The surface this nanobody covers on its target, a bacterial CinA C-terminal domain-containing protein, is made up of helices, the loops beside them and a short stretch of strand.

Target sequence: MEASLLEERARRVLEACRRSGERLALVEASTGGLVCASLTDLAGASAVVERGFVPYSNEAKTEQLGVPVELMVAHGAVSEQVALALALGALARSQATLALAETGIAGPSGGSEAKPVGLVYLAVTRRDGTHVTERHVFTGDRKAIRRAAAARGLELVLTVLERR

Starting nanobody: QVQLVESGGGLVQPRGSLRLSCAASGFTSSIYLISWYRQAPGKEREMVSTIYFLFDLTNYSDSVKGRFTISRDNAKNTVYLHMNSLKPEDTAVYYCNALAYNGNPWGQGTQVTVSS

This is the structural model for those sequences.
Amino acid sequence: MEASLLEERARRVLEACRRSGERLALVEASTGGLVCASLTDLAGASAVVERGFVPYSNEAKTEQLGVPVELMVAHGAVSEQVALALALGALARSQATLALAETGIAGPSGGSEAKPVGLVYLAVTRRDGTHVTERHVFTGDRKAIRRAAAARGLELVLTVLERR
Amino acid sequence: QVQLVESGGGLVQPRGSLRLSCAASGFTSSIYLISWYRQAPGKEREMVSTIYFLFDLTNYSDSVKGRFTISRDNAKNTVYLHMNSLKPEDTAVYYCNALAYNGNPWGQGTQVTVSS
């Protein structure tokens, strides 16, 4: 049986970070620690994974990552603005050089017309000021959405690392 | 949209001091952080210092730690780089950069020259 997409991408992220000397912090809301677990399931992860945050509540996003309450009131917790603030908060509150943040709606409830179930925002930031964000609406059930978000988050990290 | 203007560069003797200013205008409430970078002739642009607006935290490269201090004045929307104990290797064009929700602008740069 071939390794899952999530396992394959986790392996590639660890290799790329090791080669470049990057230390990675993770912020996981709807993925609940799945990204961190996928990386730490592999040997050698301790040289790369600096820490993980699982700010599952909005209060935790403020307390752990410093996201202003006003930002979440204005845009919602599942938004590009909050995803970017979470990633920047992870850099500010860690020794990492690179951060991946996720916030989304895994379902089956919690969606709306404007923000449907499967909506996930991803952000990757580096200490040098580099940043990217993505918006996705993943399909499937709760488990499928969380796995797709984790796999895409890892791929976004690879994209940022492959810029050099 | 955020615009940045640097000022305060000039010619200074070794062990001298300068204060650089990065004045922000436009949609400044969108700024997450401001960083100073520098680029010496023939070298790549490198990060010097960052001030995080969301967290009241600062960061410095090893080459300037203990000699440079970054600060801000929210009322003036201005970030300062206080440069002390200057060395010839600090000679460069200094740029400020903002990371904002809707942009990542650079200033035009200000020249700092430390005579040897």

All structures and outcomes here are computed rather than measured, with each effect judged by comparing predicted interfaces. Residues are numbered sequentially along each chain, not by an antibody scheme. The starting design has no reliable pose on the target, and it serves as the first running best.

Trial 1 is Y101I in the binder's CDR3, and it ranks higher than the start. The nanobody now settles into a pose, with I101 against the target's E80 and Q81. Isoleucine may fit along the carbon portions of those polar side chains, though there is no dependable tyrosine pose to compare it with. Y101I is carried forward.

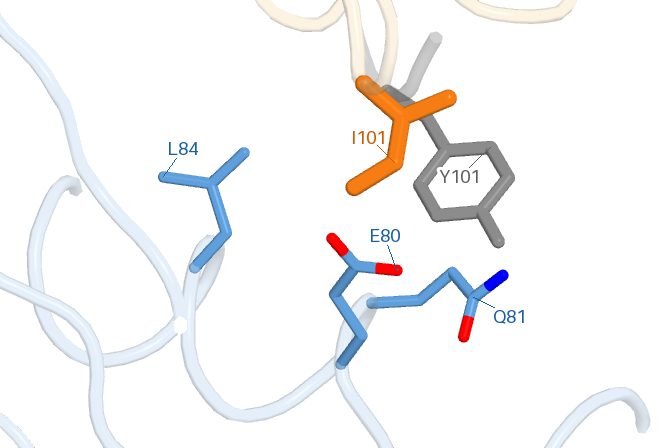
Y101I beside target E80, Q81 and L84, with the old side chain gray, the new one orange and the target's residues blue. In every panel, a dashed line is a polar contact in that particular model; the discussion ignores those that don't recur across predictions.

Trial 2 combines L33R+F55W, and predicted binding is much weaker. In the running best, L33 of CDR1 rests on target L88, while F55 of CDR2 lies over target G66, L88 and G89. The variant has no trustworthy pose. A charge next to leucine and a bulkier ring over the glycines are both plausible causes, and this trial cannot separate them.

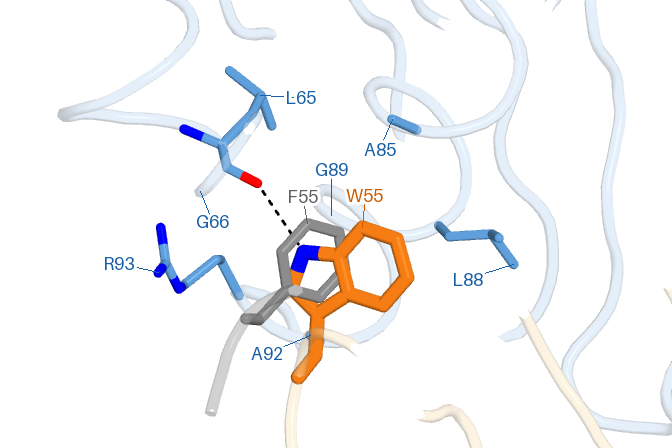
F55W with target G66, A85, L88 and G89.

In trial 3, N59P in CDR2 is computed to be strongly unfavorable. N59 only grazes target R127, so that contact hardly explains why the pose becomes uncertain. Proline removes a backbone NH and restricts the chain, which may disturb the nanobody's own structure.

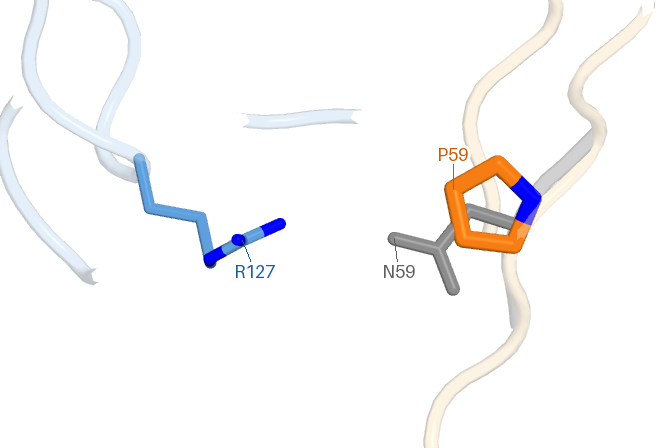
N59P near target R127, with the variant laid onto the earlier design's pose.

Trial 4, L57K+N104D, ranks far lower and yields no convincing pose. Beforehand, L57 of CDR2 just brushes target A92, and N104 of CDR3 sits against target H131. Both mutations introduce a charge at the interface, which can be costly if it is shielded from water without a partner, but either could be responsible.

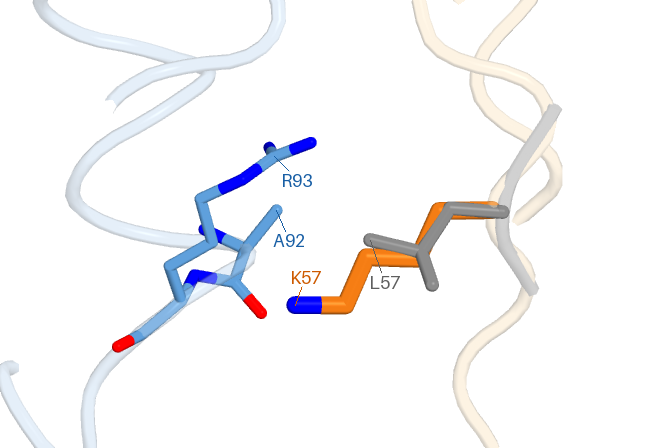
L57K near target A92 and R93, with the variant laid onto the earlier design's pose.

Trial 5 makes F55I alone and is predicted to bind far worse. The phenylalanine's packing on target G66, L88 and G89 gives way to an unsettled pose. Since isoleucine is also hydrophobic, shape probably matters here. Glycines leave the target's backbone exposed, and a flat ring can lie on it in a way a branched side chain cannot.

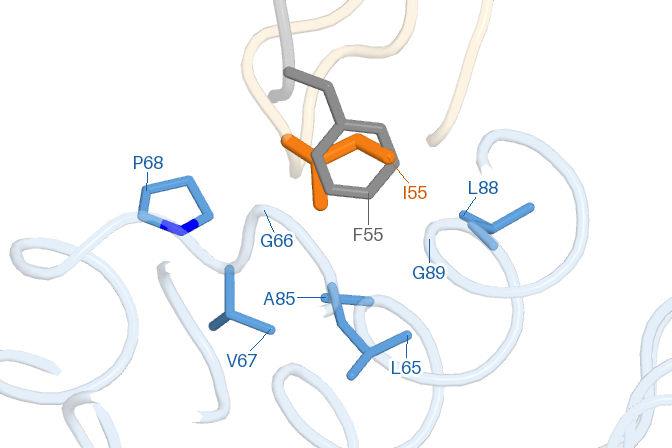
F55I with target G66, P68, A85, L88 and G89.

With Y52R+L57N in trial 6, predicted binding drops sharply. Of these two CDR2 residues, Y52 leans on target A92 and L57 touches it lightly, and after the swap the nanobody cannot be placed reliably. Alanine's methyl group offers nothing for arginine or asparagine to hydrogen bond with, which may be part of the reason.

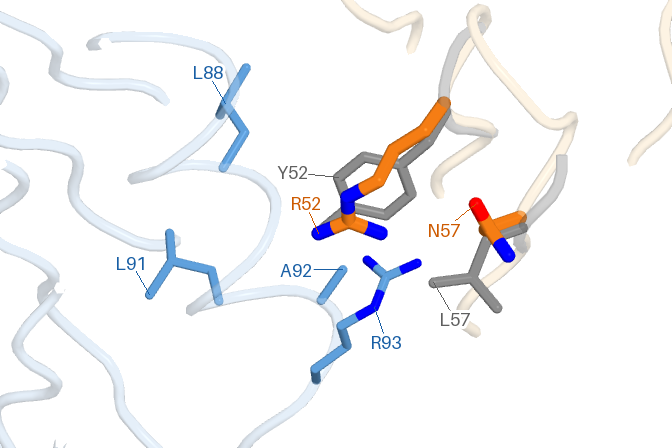
Y52R+L57N near target L88, L91, A92 and R93, with the variant laid onto the earlier design's pose.

Trial 7 brings Y52H+F55N, a pair predicted to impair binding severely. The rings that covered target A92 and the G66, L88 and G89 patch become smaller, more polar groups, and no dependable pose remains. Losing F55 could be enough, as trial 5 suggests, so little can be said about histidine at 52.

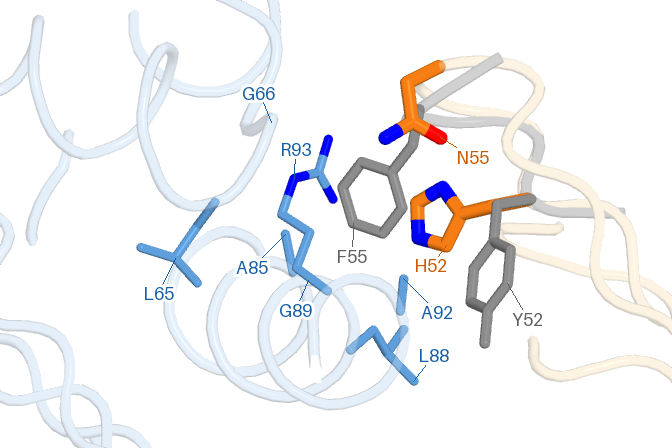
Y52H+F55N near target G66, L88, G89 and A92, with the variant laid onto the earlier design's pose.

Trial 8, Y52F+F55Y, ranks far below the running best. It merely removes a hydroxyl from the ring on target A92 and adds one to the ring on G66, L88 and G89, yet the pose is again uncertain. Position 55 may have no room or partner for a hydroxyl, although the change at 52 could also contribute.

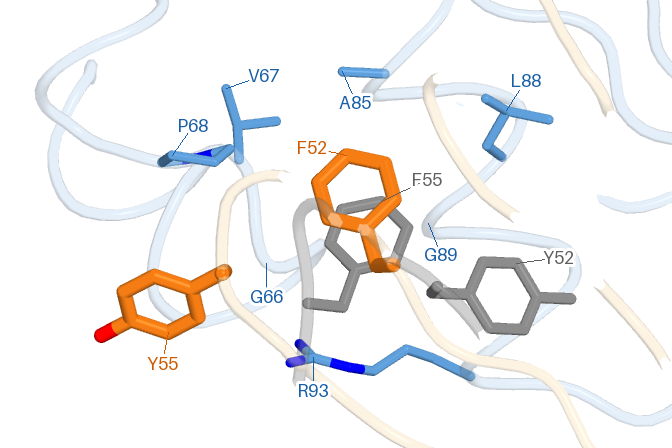
Y52F+F55Y with target G66, P68, A85, L88 and G89.

In trial 9, Y52G+G103H is predicted to bind far better. Position 52 gives up its contact with target A92, and position 103 in CDR3 makes no consistent target contact as either glycine or histidine. The gains appear elsewhere: the binder's framework residue M47 meets target D128, F55 reaches A85, and L57 reaches L91. Meanwhile, binder Y37 loses a hydrogen bond to the D128 backbone, L99 leaves target L88, and I101 leaves E80. Removing the tyrosine may let CDR2 seat more snugly on the helix, but neither mutation is tested alone. Both join Y101I in the running best.

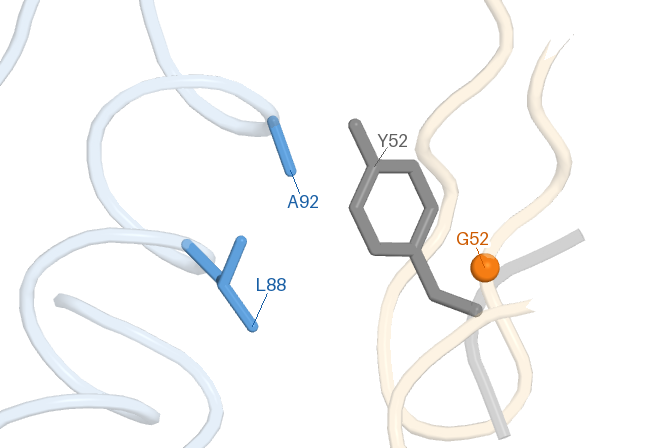
Y52G beside target L88 and A92.

Trial 10 applies L54F+I101W, and predicted binding is stronger. In CDR2, F54 packs on target P68 just as the leucine does. Where I101 touches only target Q81, W101 spreads across E70, L71, A74, H75 and Q81. Binder Y32 also gains target L71, T50 gains D128 and L57 gains R127, while F55 leaves G66 and N59 loses a hydrogen bond to the R127 backbone. The broad indole looks well suited to bridging these helical residues, though F54 may share the credit, since aromatic rings stack well on proline. Both mutations are kept.

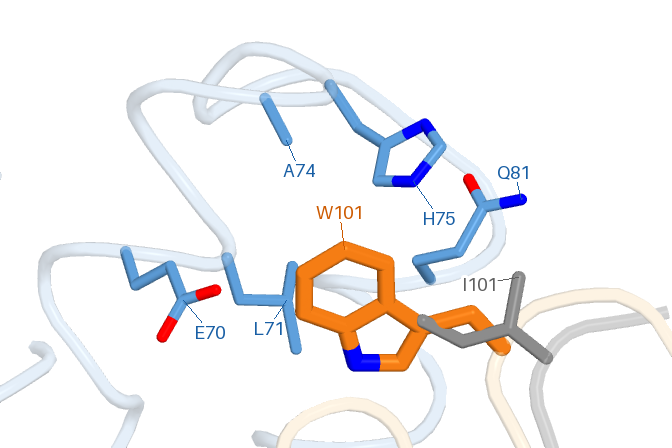
I101W with target E70, L71, A74, H75 and Q81.

Trial 11, L33V+L57P, is computed to be highly unfavorable. The shorter V33 no longer holds target L88, and P57 retains only A92 of the L91, A92 and R127 surface that leucine covers. The pose shifts, taking binder T50 off target D128 and N59 off R127. Both positions seem to lose reach, and proline may also strain CDR2.

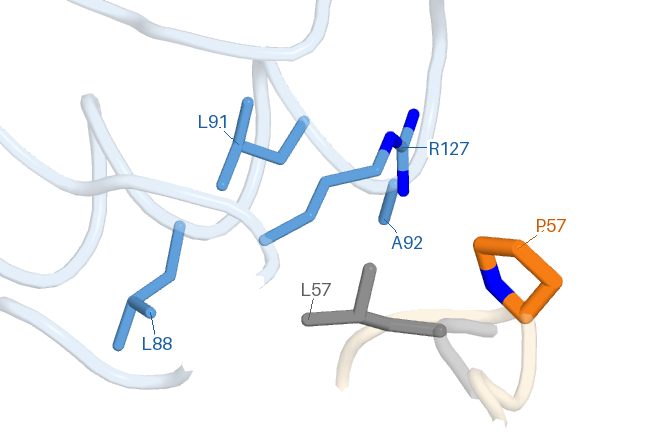
L57P with target L88, L91, A92 and R127.

For trial 12, L33F+L57I gives much weaker predicted binding. F33 keeps target L88 and adds G129, while I57 trades L91 for L88 and keeps A92 and R127. Elsewhere, binder Y32 comes off target L71, M47 off D128 and W101 off E70. Although both replacements remain hydrophobic, their shapes appear to disturb the surrounding fit.

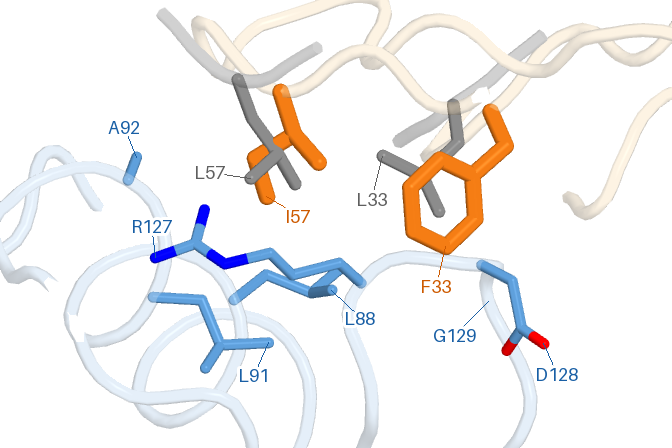
L33F+L57I with target L88, L91, A92, R127, D128 and G129.

Trial 13 takes L33F by itself and ranks far lower. The ring touches target D128 and G129 as well as L88, but Y32 again loses L71, M47 loses D128, and L57 loses R127. Phenylalanine may act as a wedge that holds its neighbors away from the target, so a residue can gain contacts while the interface suffers. L33F could account for the drop in trial 12, leaving the effect of L57I unknown.

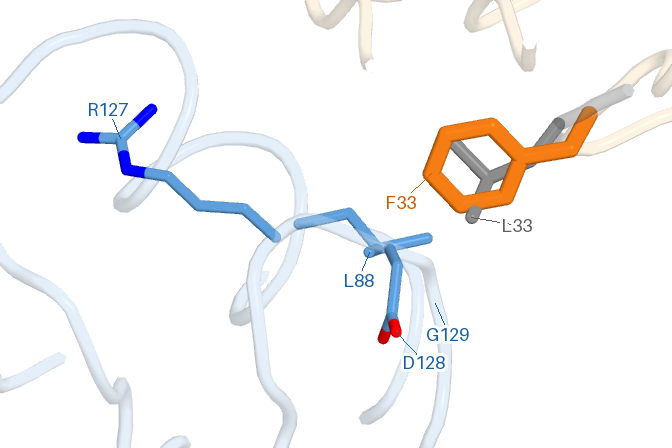
L33F with target L88, R127, D128 and G129.

Trial 14 pairs Y32R+L33Y in CDR1 and is predicted to impair binding greatly, with no credible pose left. In the running best, Y32 packs on target L71, Q81, L84, A85 and L88 and hydrogen bonds to the Q81 backbone, while L33 sits on L88. Arginine would put a charge into a mostly nonpolar site, and Y33 may crowd the interface as F33 seems to.

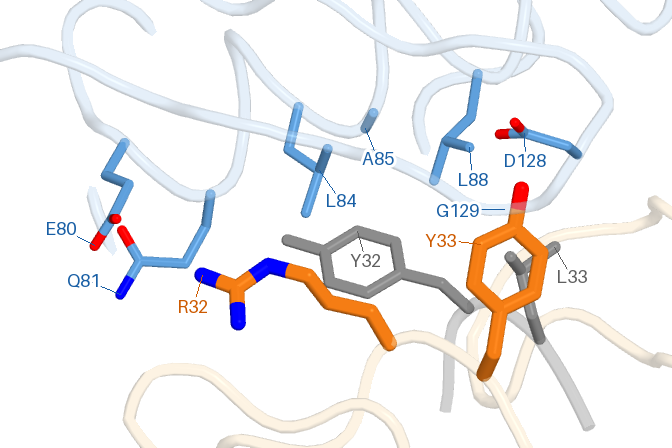
Y32R+L33Y with target Q81, L84, A85, L88, D128 and G129.

In trial 15, Y32L is predicted to bind worse. Leucine keeps target L84 and L88 but loses L71, Q81, A85 and the backbone hydrogen bond, and binder W101 also slips off Q81. Tyrosine apparently offers both a ring that fills the site and a hydroxyl able to anchor it, whereas leucine supplies only part of the packing.

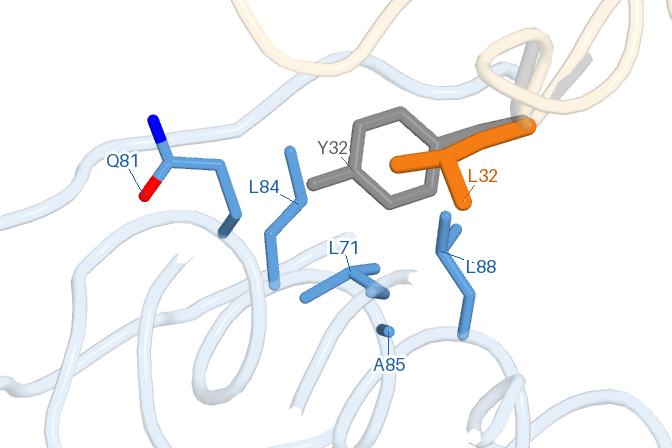
Y32L with target L71, Q81, L84, A85 and L88.

Trial 16, W101L, ranks lower than the running best. Leucine sits on target E80, Q81 and L84, abandoning E70, L71, A74 and H75. Binder Y32 loses target L71, M47 loses D128, and N102 loses its hydrogen bond to Q81. This single change supports tryptophan's contribution in trial 10. The starting design has tyrosine here and no reliable pose, so the indole's size and shape probably matter beyond simply being aromatic.

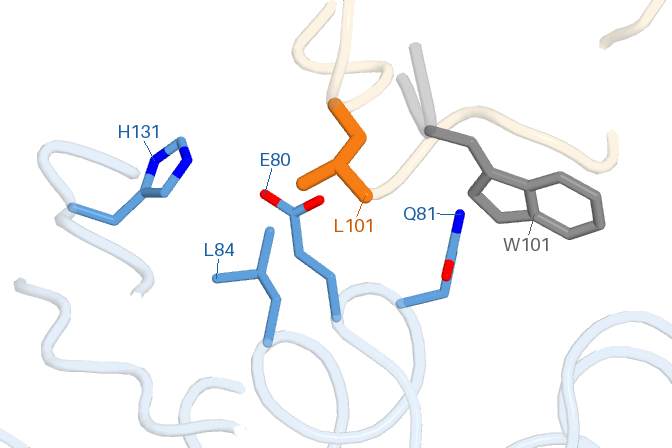
W101L with target E80, Q81, L84 and H131, with the old binder laid onto the new pose.

The overall best is the trial 10 design, Y52G+L54F+Y101W+G103H relative to the start. It ranks far higher than the starting nanobody, and its interface is predicted with confidence.

Final sequence: QVQLVESGGGLVQPRGSLRLSCAASGFTSSIYLISWYRQAPGKEREMVSTIGFFFDLTNYSDSVKGRFTISRDNAKNTVYLHMNSLKPEDTAVYYCNALAWNHNPWGQGTQVTVSS

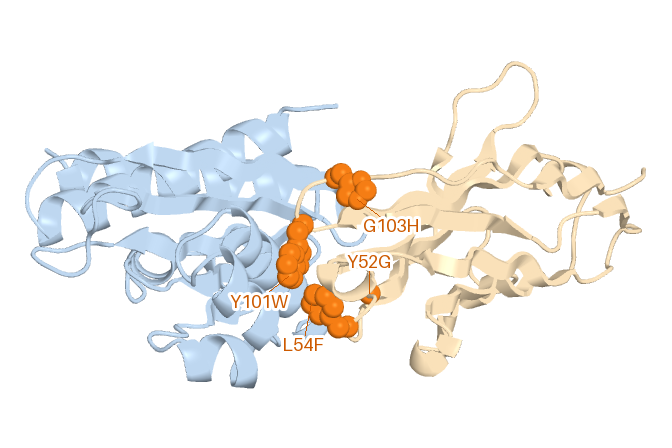
The whole final complex, with the target pale blue, the binder pale orange and the side chains that differ from the start as orange spheres.

For this target, the predictions favor a closely fitted, mostly nonpolar cover over the helix running from Q81 to A92, centered on L88. The best-supported binder choices are tyrosine at 32 for packing and a hydrogen bond to the Q81 backbone, leucine at 33 against L88, phenylalanine at 55 over A85, L88 and G89, and tryptophan at 101 spanning from Q81 to the neighboring helix. Leucine at 57, on target L91, A92 and R127, is also favored, though it is only ever changed alongside another residue. The same caution applies to G52, H103 and the F54 ring on target P68.

Around that core, the modelled binder makes hydrogen bonds from S29 to target E70 and from N102 to Q81. Its M47 and T50 rest on target D128, N59 on R127, and L99 on L84 and H131.

The predictions argue against a bulky ring at 33, isoleucine at 55, proline at 59, and shrinking 32 or 101 to leucine. On the weaker evidence of paired mutations, they also disfavor charged or polar groups facing target L88 and A92. Throughout, they favor side chains whose shape lets the neighboring residues stay on the target.